# Fitting a helical minibinder to MobC

How can a binder cover a strip of leucine, isoleucine and methionine side chains while also accommodating the charged and polar groups around it? That was the problem posed by a largely helical site on MobC, a plasmid mobilization relaxosome protein from Bacteroidales.

Target sequence: MKSPKNPNRPRGGRPPKPETERLKRRLVVCLTETDYDALCRKARVAGLVCAEYARRALARSIVRARMTPEMLTLLRQLTGMANNLNQLARMAHVAGYGRDAATLAALVDRIDTLLTRIDKLP

Starting minibinder, 88 residues: SDEDERYLRQLEEYLAELTELRNEAVRMRANYVRRYEAAPDDDPRAAGYKKAILNLAQLIGDAAGGIANLRRAIAETRERIRRQRARQ

Co-folded model of the target and the binder:
Amino acid sequence: MKSPKNPNRPRGGRPPKPETERLKRRLVVCLTETDYDALCRKARVAGLVCAEYARRALARSIVRARMTPEMLTLLRQLTGMANNLNQLARMAHVAGYGRDAATLAALVDRIDTLLTRIDKLP
Amino acid sequence: SDEDERYLRQLEEYLAELTELRNEAVRMRANYVRRYEAAPDDDPRAAGYKKAILNLAQLIGDAAGGIANLRRAIAETRERIRRQRARQ
């Protein structure tokens, strides 16, 4: 015989939670159907209502900042360097210095590669 | 952690790449300085050489700033790893 969940729980008149445990703020999150279904399956396995499972998962989760301030500064510096090199490569090309223009273009390619690698950080 | 160690290796790779790029810019600037110093007084190309020298100097400075930021990030990441290992 299955026991009912919390059959002796008082009806109405529940004491207010302490300030640190009160649920005061609301967050609305939209999920794909696949992600929603996965969340609900995990909650069911854990014996929790979907909202409670989500609250506990968020409280325990660590989401790393996608970009540190140092990396943001580096991206700005690399972008400025690429702009500077493109300007210089154009001047060299117009002046007929083909070897210099090719060397400068190679440097731009290296900066673009570095920018792409930074964008693909996990 | 393994995540921090992977991040450190990535930062070290970026530092190596940016350092090599700076070194190439330094060599290129030196070439333009030699051309400028060797140019006759009335060489019409001298203004172009001087402009390239100035632009490359700015590029070298920008690269140095990026290198400094990467070194700071590397030092902070190494310290985090050392603290994690000391707790174990």
């Amino acid at each position: 015989m299955k026991s009912p969940k919390n059959p002796n729980r008082p009806r109405g008149g529940r004491p207010p939670k302490p300030e640190t445990e009160r649920l005061k703020r609301r967050l609305v999150v939209c999920l794909t159907e696949t992600d929603y279904d996965a969340l609900c399956r995990k909650a069911r396995v854990a014996g929790l209502v979907c909202a409670e499972y989500a609250r506990r998962a968020l409280a325990r989760s660590i989401v790393r900042a996608r970009m540190t301030p140092e990396m943001l500064t580096l991206l700005r510096q690399l972008t400025g360097m690429a702009n500077n090199l493109n300007q210089l490569a154009r001047m060299a090309h117009v002046a007929g210095y083909g070897r210099d223009a090719a060397t400068l273009a190679a440097l731009v390619d290296r900066i673009d590669t570095l920018l792409t690698r930074i964008d693909k950080l996990p | 952690s393994d995540e921090d160690e992977r991040y450190l290796r990535q930062l070290e790779e970026y530092l190596a790449e940016l350092t090599e790029l700076r070194n190439e810019a330094v060599r290129m600037r030196a070439n333009y300085v030699r051309r400028y110093e060797a140019a006759p007084d009335d060489d019409p190309r001298a203004a172009g050489y001087k402009k390239a020298i100035l632009n490359l100097a700015q590029l070298i400075g920008d690269a140095a700033g990026g290198i400094a930021n990467l070194r700071r990030a590397i030092a902070e990441t190494r310290e985090r790893i050392r603290r994690q290992r000391a707790r174990q």

The binder laid two helices against the site. Each variant made one substitution in the template, meaning the best design up to that point. All structures and binding outcomes here were predicted by computation, and none was measured.

## The hydrophobic strip and its borders

The first variant changed binder Gln10 to Ala in helix 1, where the glutamine had rested against MobC Leu121. The prediction was a probably neutral change, so the template stayed. Alanine only grazed Leu121, which suggested that the glutamine's contact had contributed little.

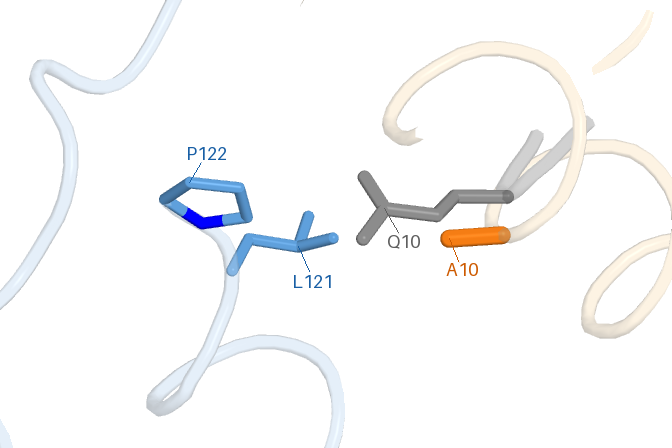
Gln10 to Ala near MobC Leu121 and Pro122, with the old side chain gray, the new one orange and target residues blue. Dashes in these pictures mark polar contacts in a single prediction; a bond that most other predictions lack is treated as absent in the text.

In helix 2, binder Leu56, which lay against MobC Leu88, became Phe. Grafting this onto the template improved its predicted grip, and the substitution was carried forward. The ring kept Leu88 and also reached MobC Leu104, probably filling nonpolar space that leucine could not span.

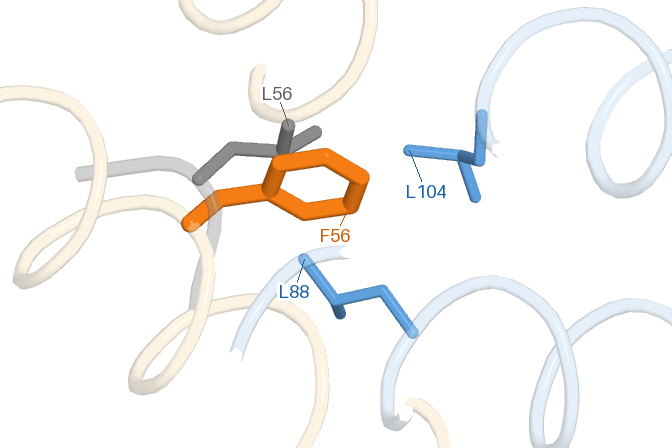
Leu56 to Phe, with MobC Leu88 and Leu104.

Binder Tyr14 to Phe removed the hydroxyl from a ring that touched MobC Leu114, Arg117 and Ile118. The substitution was modelled as affinity-enhancing and joined Phe56 in the template. Phenylalanine held those contacts and added MobC Leu121, perhaps because a wholly nonpolar ring settled more easily among these largely aliphatic neighbours.

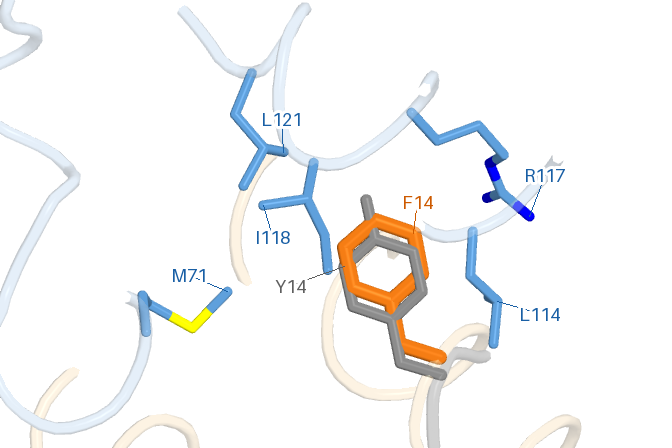
Tyr14 to Phe, with MobC Met71, Leu114, Arg117, Ile118 and Leu121.

Binder Met28, in contact with MobC Asp100, Thr103 and Leu104, was changed to Phe. Computed binding showed essentially no change, and methionine stayed. The ring met the same residues, while binder Tyr32 lost its hydrogen bond to Asp100. Extra bulk apparently offered no net benefit in this partly polar spot.

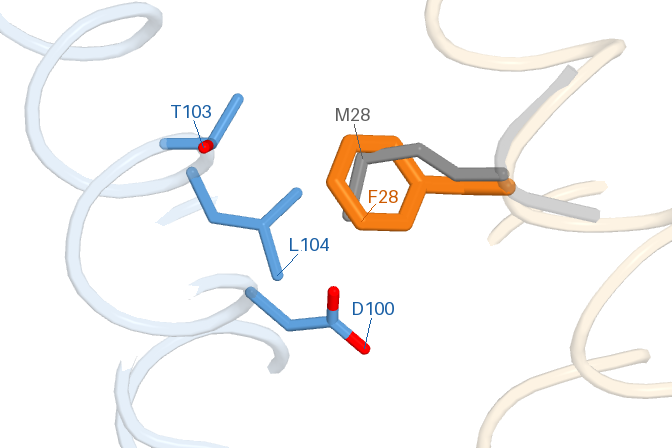
Met28 to Phe, with MobC Asp100, Thr103 and Leu104.

Binder Asn55 to Lys altered a residue that touched MobC Leu88 and hydrogen-bonded through its backbone to MobC Asn84. The predicted interaction was undisturbed, and the template kept asparagine. Lysine preserved both contacts, hydrogen-bonded to MobC Gln87 and reached Met91. The cost of ordering a long, flexible side chain may have offset these additions.

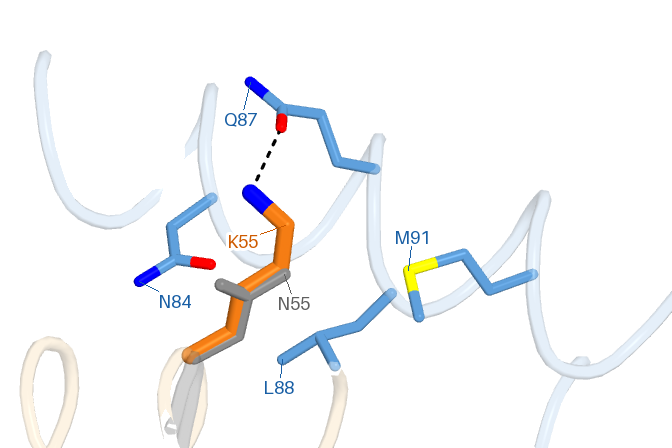
Asn55 to Lys, with MobC Asn84, Gln87, Leu88 and Met91.

Binder Leu21, which sat against MobC Leu107 and Ile111, became its isomer Ile. By prediction this was probably a better binder, and it became the template. Isoleucine retained both partners and also met MobC Arg110. Moving the branch closer to the backbone seemed to improve the fit without adding volume.

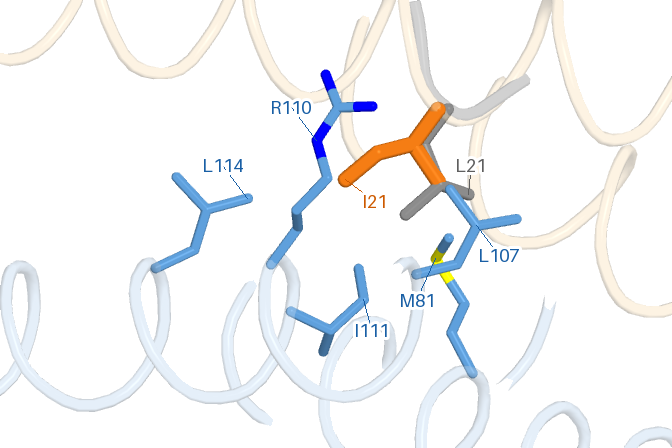
Leu21 to Ile, with MobC Met81, Leu107, Arg110, Ile111 and Leu114.

Binder Gly66 to Tyr placed a ring where glycine had made a backbone hydrogen bond to MobC Gln77. This greatly loosened the predicted grip, and the variant was discarded. Tyrosine lay against MobC Gln77 and Met81, but the hydrogen bond vanished, and distant binder residues Tyr7 and Phe14 lost MobC Leu121. The ring probably wedged into a close approach between the helices and shifted the binder.

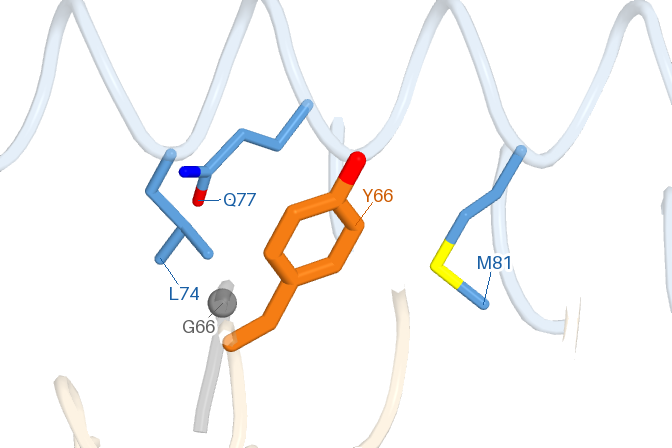
Gly66 to Tyr, with MobC Leu74, Gln77 and Met81.

## The charged rim

Binder Arg45, which only brushed MobC Tyr97, was replaced by Met. The substitution was computed to be affinity-neutral and was not kept. Methionine leaned on MobC Ala95 instead, apparently trading one minor contact for another.

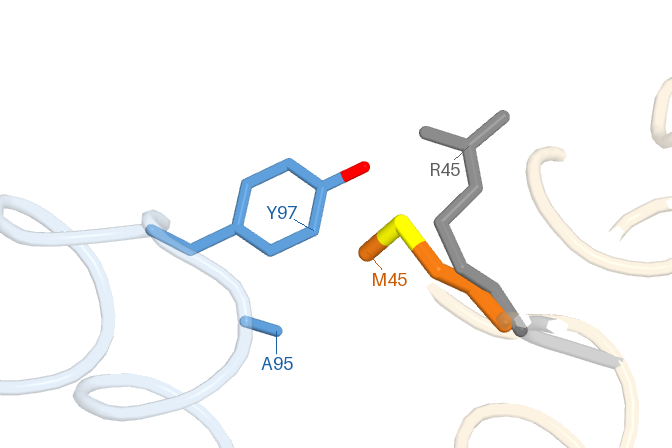
Arg45 to Met near MobC Ala95 and Tyr97, with the old binder laid onto the new pose.

Binder Asp4 to Glu lengthened an acid that had no lasting contact with the target. Predicted binding was about the same, so aspartate remained. Glutamate reached MobC Arg64 and formed a salt bridge, but water competes well for peripheral charges, which may explain the lack of benefit.

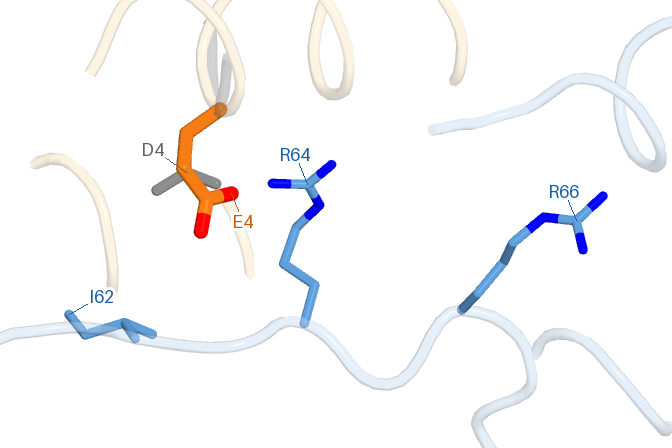
Asp4 to Glu, with MobC Ile62, Arg64 and Arg66.

Binder Glu20, a salt-bridge partner of MobC Arg110, became Gln. The modelled interaction was neither reinforced nor undermined, and the template stood. The amide hydrogen-bonded to the same arginine, so a neutral polar partner seemed sufficient here.

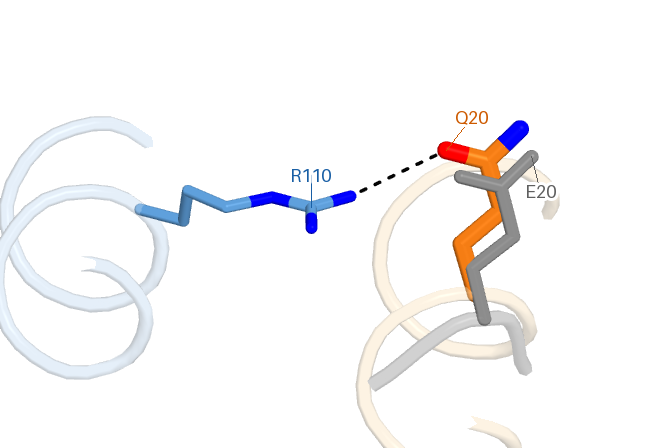
Glu20 to Gln, with MobC Arg110.

Binder Glu17 to Ile replaced another acid paired with MobC Arg110, one that also lay along that arginine and Leu114. The prediction pointed to a probably worse binder, and glutamate was retained. Isoleucine touched both residues but could form no salt bridge, and binder Ile21 and Asn69 also lost contacts. This ion pair may have helped position the binder.

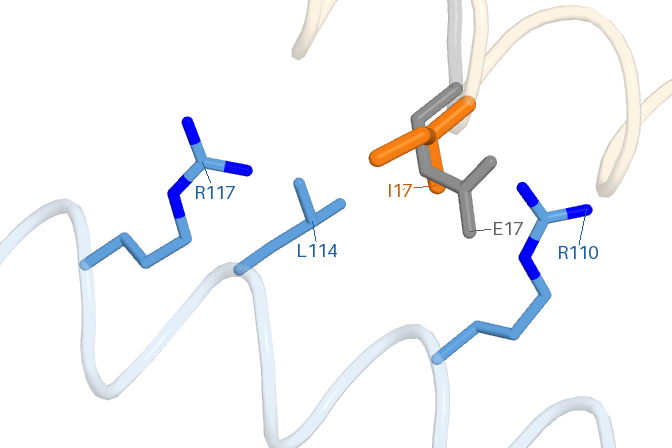
Glu17 to Ile, with MobC Arg110, Leu114 and Arg117.

Binder Arg35, which rested on MobC Tyr97 and formed a salt bridge with Asp100, was changed to Ala. Introducing it loosened the expected grip, so arginine stayed. Alanine made no steady contact, and binder Tyr49 lost its hydrogen bond to Tyr97. Arginine's length and charge probably organized this end of the interface.

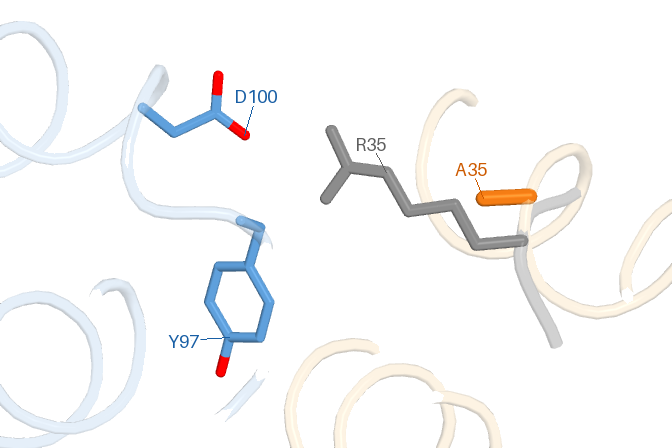
Arg35 to Ala, with MobC Tyr97 and Asp100.

## The face of binder helix 2

Binder Lys51 to Met removed the charge from a side chain lying against MobC Met91. It was predicted to be affinity-neutral and was not adopted. The two methionines scarcely met, suggesting that greater hydrophobicity achieved little without a close fit.

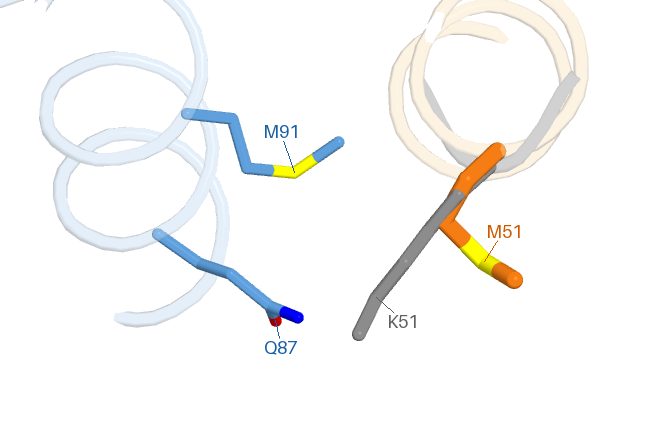
Lys51 to Met, with MobC Gln87 and Met91.

Binder Leu59, nestled against MobC Met81 and Leu85, became Phe. The computed outcome was no appreciable change, and leucine remained. The ring kept both partners and reached MobC Ile111, but binder Leu18 lost Met81, so gain and loss may have cancelled.

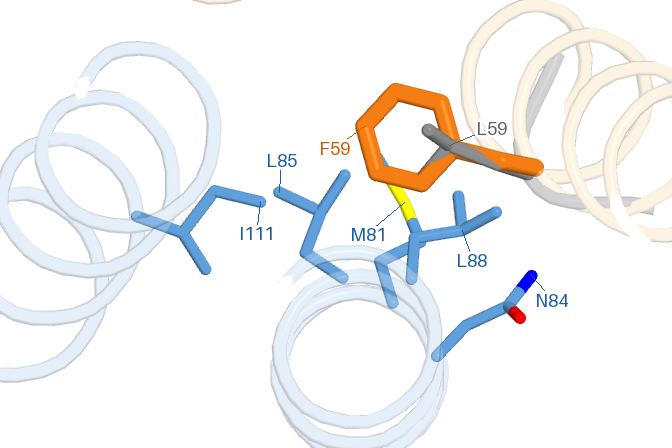
Leu59 to Phe, with MobC Met81, Asn84, Leu85, Leu88 and Ile111.

Binder Asn55 to Thr returned to the residue that touched MobC Leu88 and bonded through its backbone to Asn84. The predicted interaction was undermined, and the variant was dropped. Threonine touched both residues but lacked the hydrogen bond, and binder Glu20 lost its salt bridge to MobC Arg110. Since lysine had preserved the backbone bond, threonine's branching near the main chain was a plausible cause.

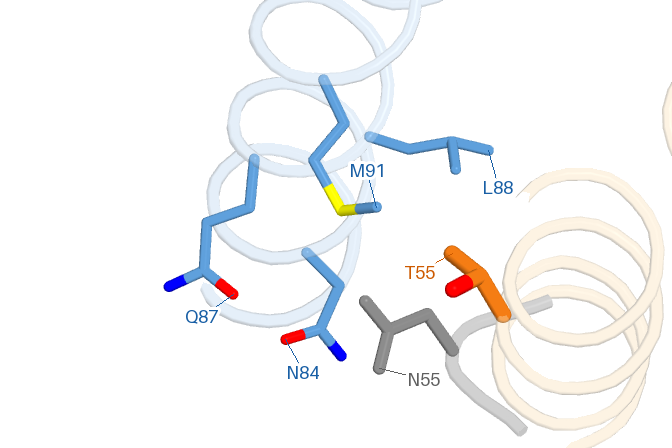
Asn55 to Thr, with MobC Asn84, Gln87, Leu88 and Met91.

## The edge beside MobC Arg117

Binder Glu13 to Arg reversed the charge of a residue paired with MobC Arg117. The prediction was a probably neutral change, and the template kept glutamate. Arginine found no stable partner on the target, implying that the original salt bridge had been dispensable.

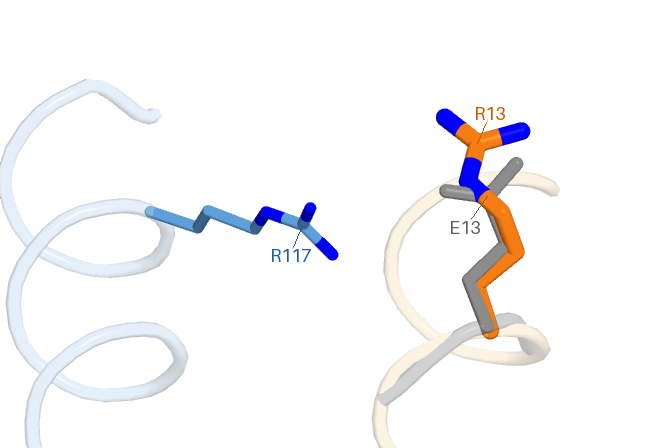
Glu13 to Arg, with MobC Arg117.

## The whole interface

The best design combined Leu56 to Phe, Tyr14 to Phe and Leu21 to Ile, and was predicted to bind far better than the starting design.

Final sequence: SDEDERYLRQLEEFLAELTEIRNEAVRMRANYVRRYEAAPDDDPRAAGYKKAILNFAQLIGDAAGGIANLRRAIAETRERIRRQRARQ

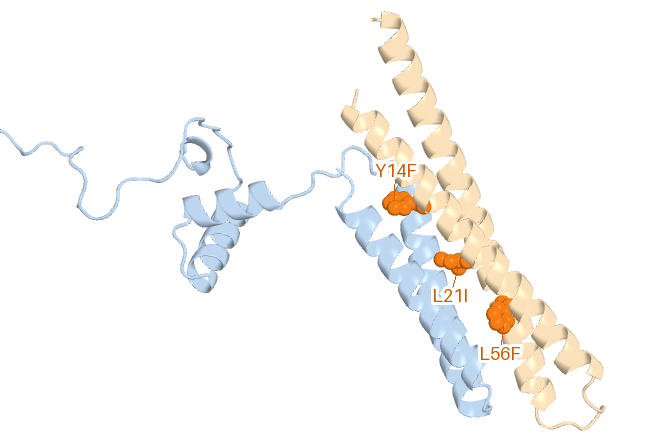
The final complex, with MobC pale blue, the binder pale orange and binder Phe14, Ile21 and Phe56 as orange spheres.

The predictions favored closely fitted nonpolar side chains along the strip: binder Phe14 against MobC Leu114, Ile118 and Leu121, binder Ile21 against MobC Leu107 and Ile111, and binder Phe56 across MobC Leu88 and Leu104. Size alone was not rewarded, since rings at binder positions 28 and 59 brought no gain.

At the rim, they favored an acid at binder position 17 for MobC Arg110 and an arginine at position 35 for MobC Asp100 and Tyr97. Binder positions 4, 10, 13, 20, 45 and 51 each tolerated the substitution tried.

They also favored residues that preserved the backbone hydrogen bonds of helix 2: Asn or Lys at binder position 55, facing MobC Asn84, and Gly at position 66, facing MobC Gln77. The changes to avoid in the binder were nonpolar replacements for Glu17 or Arg35, threonine at position 55 and, above all, a bulky ring at position 66.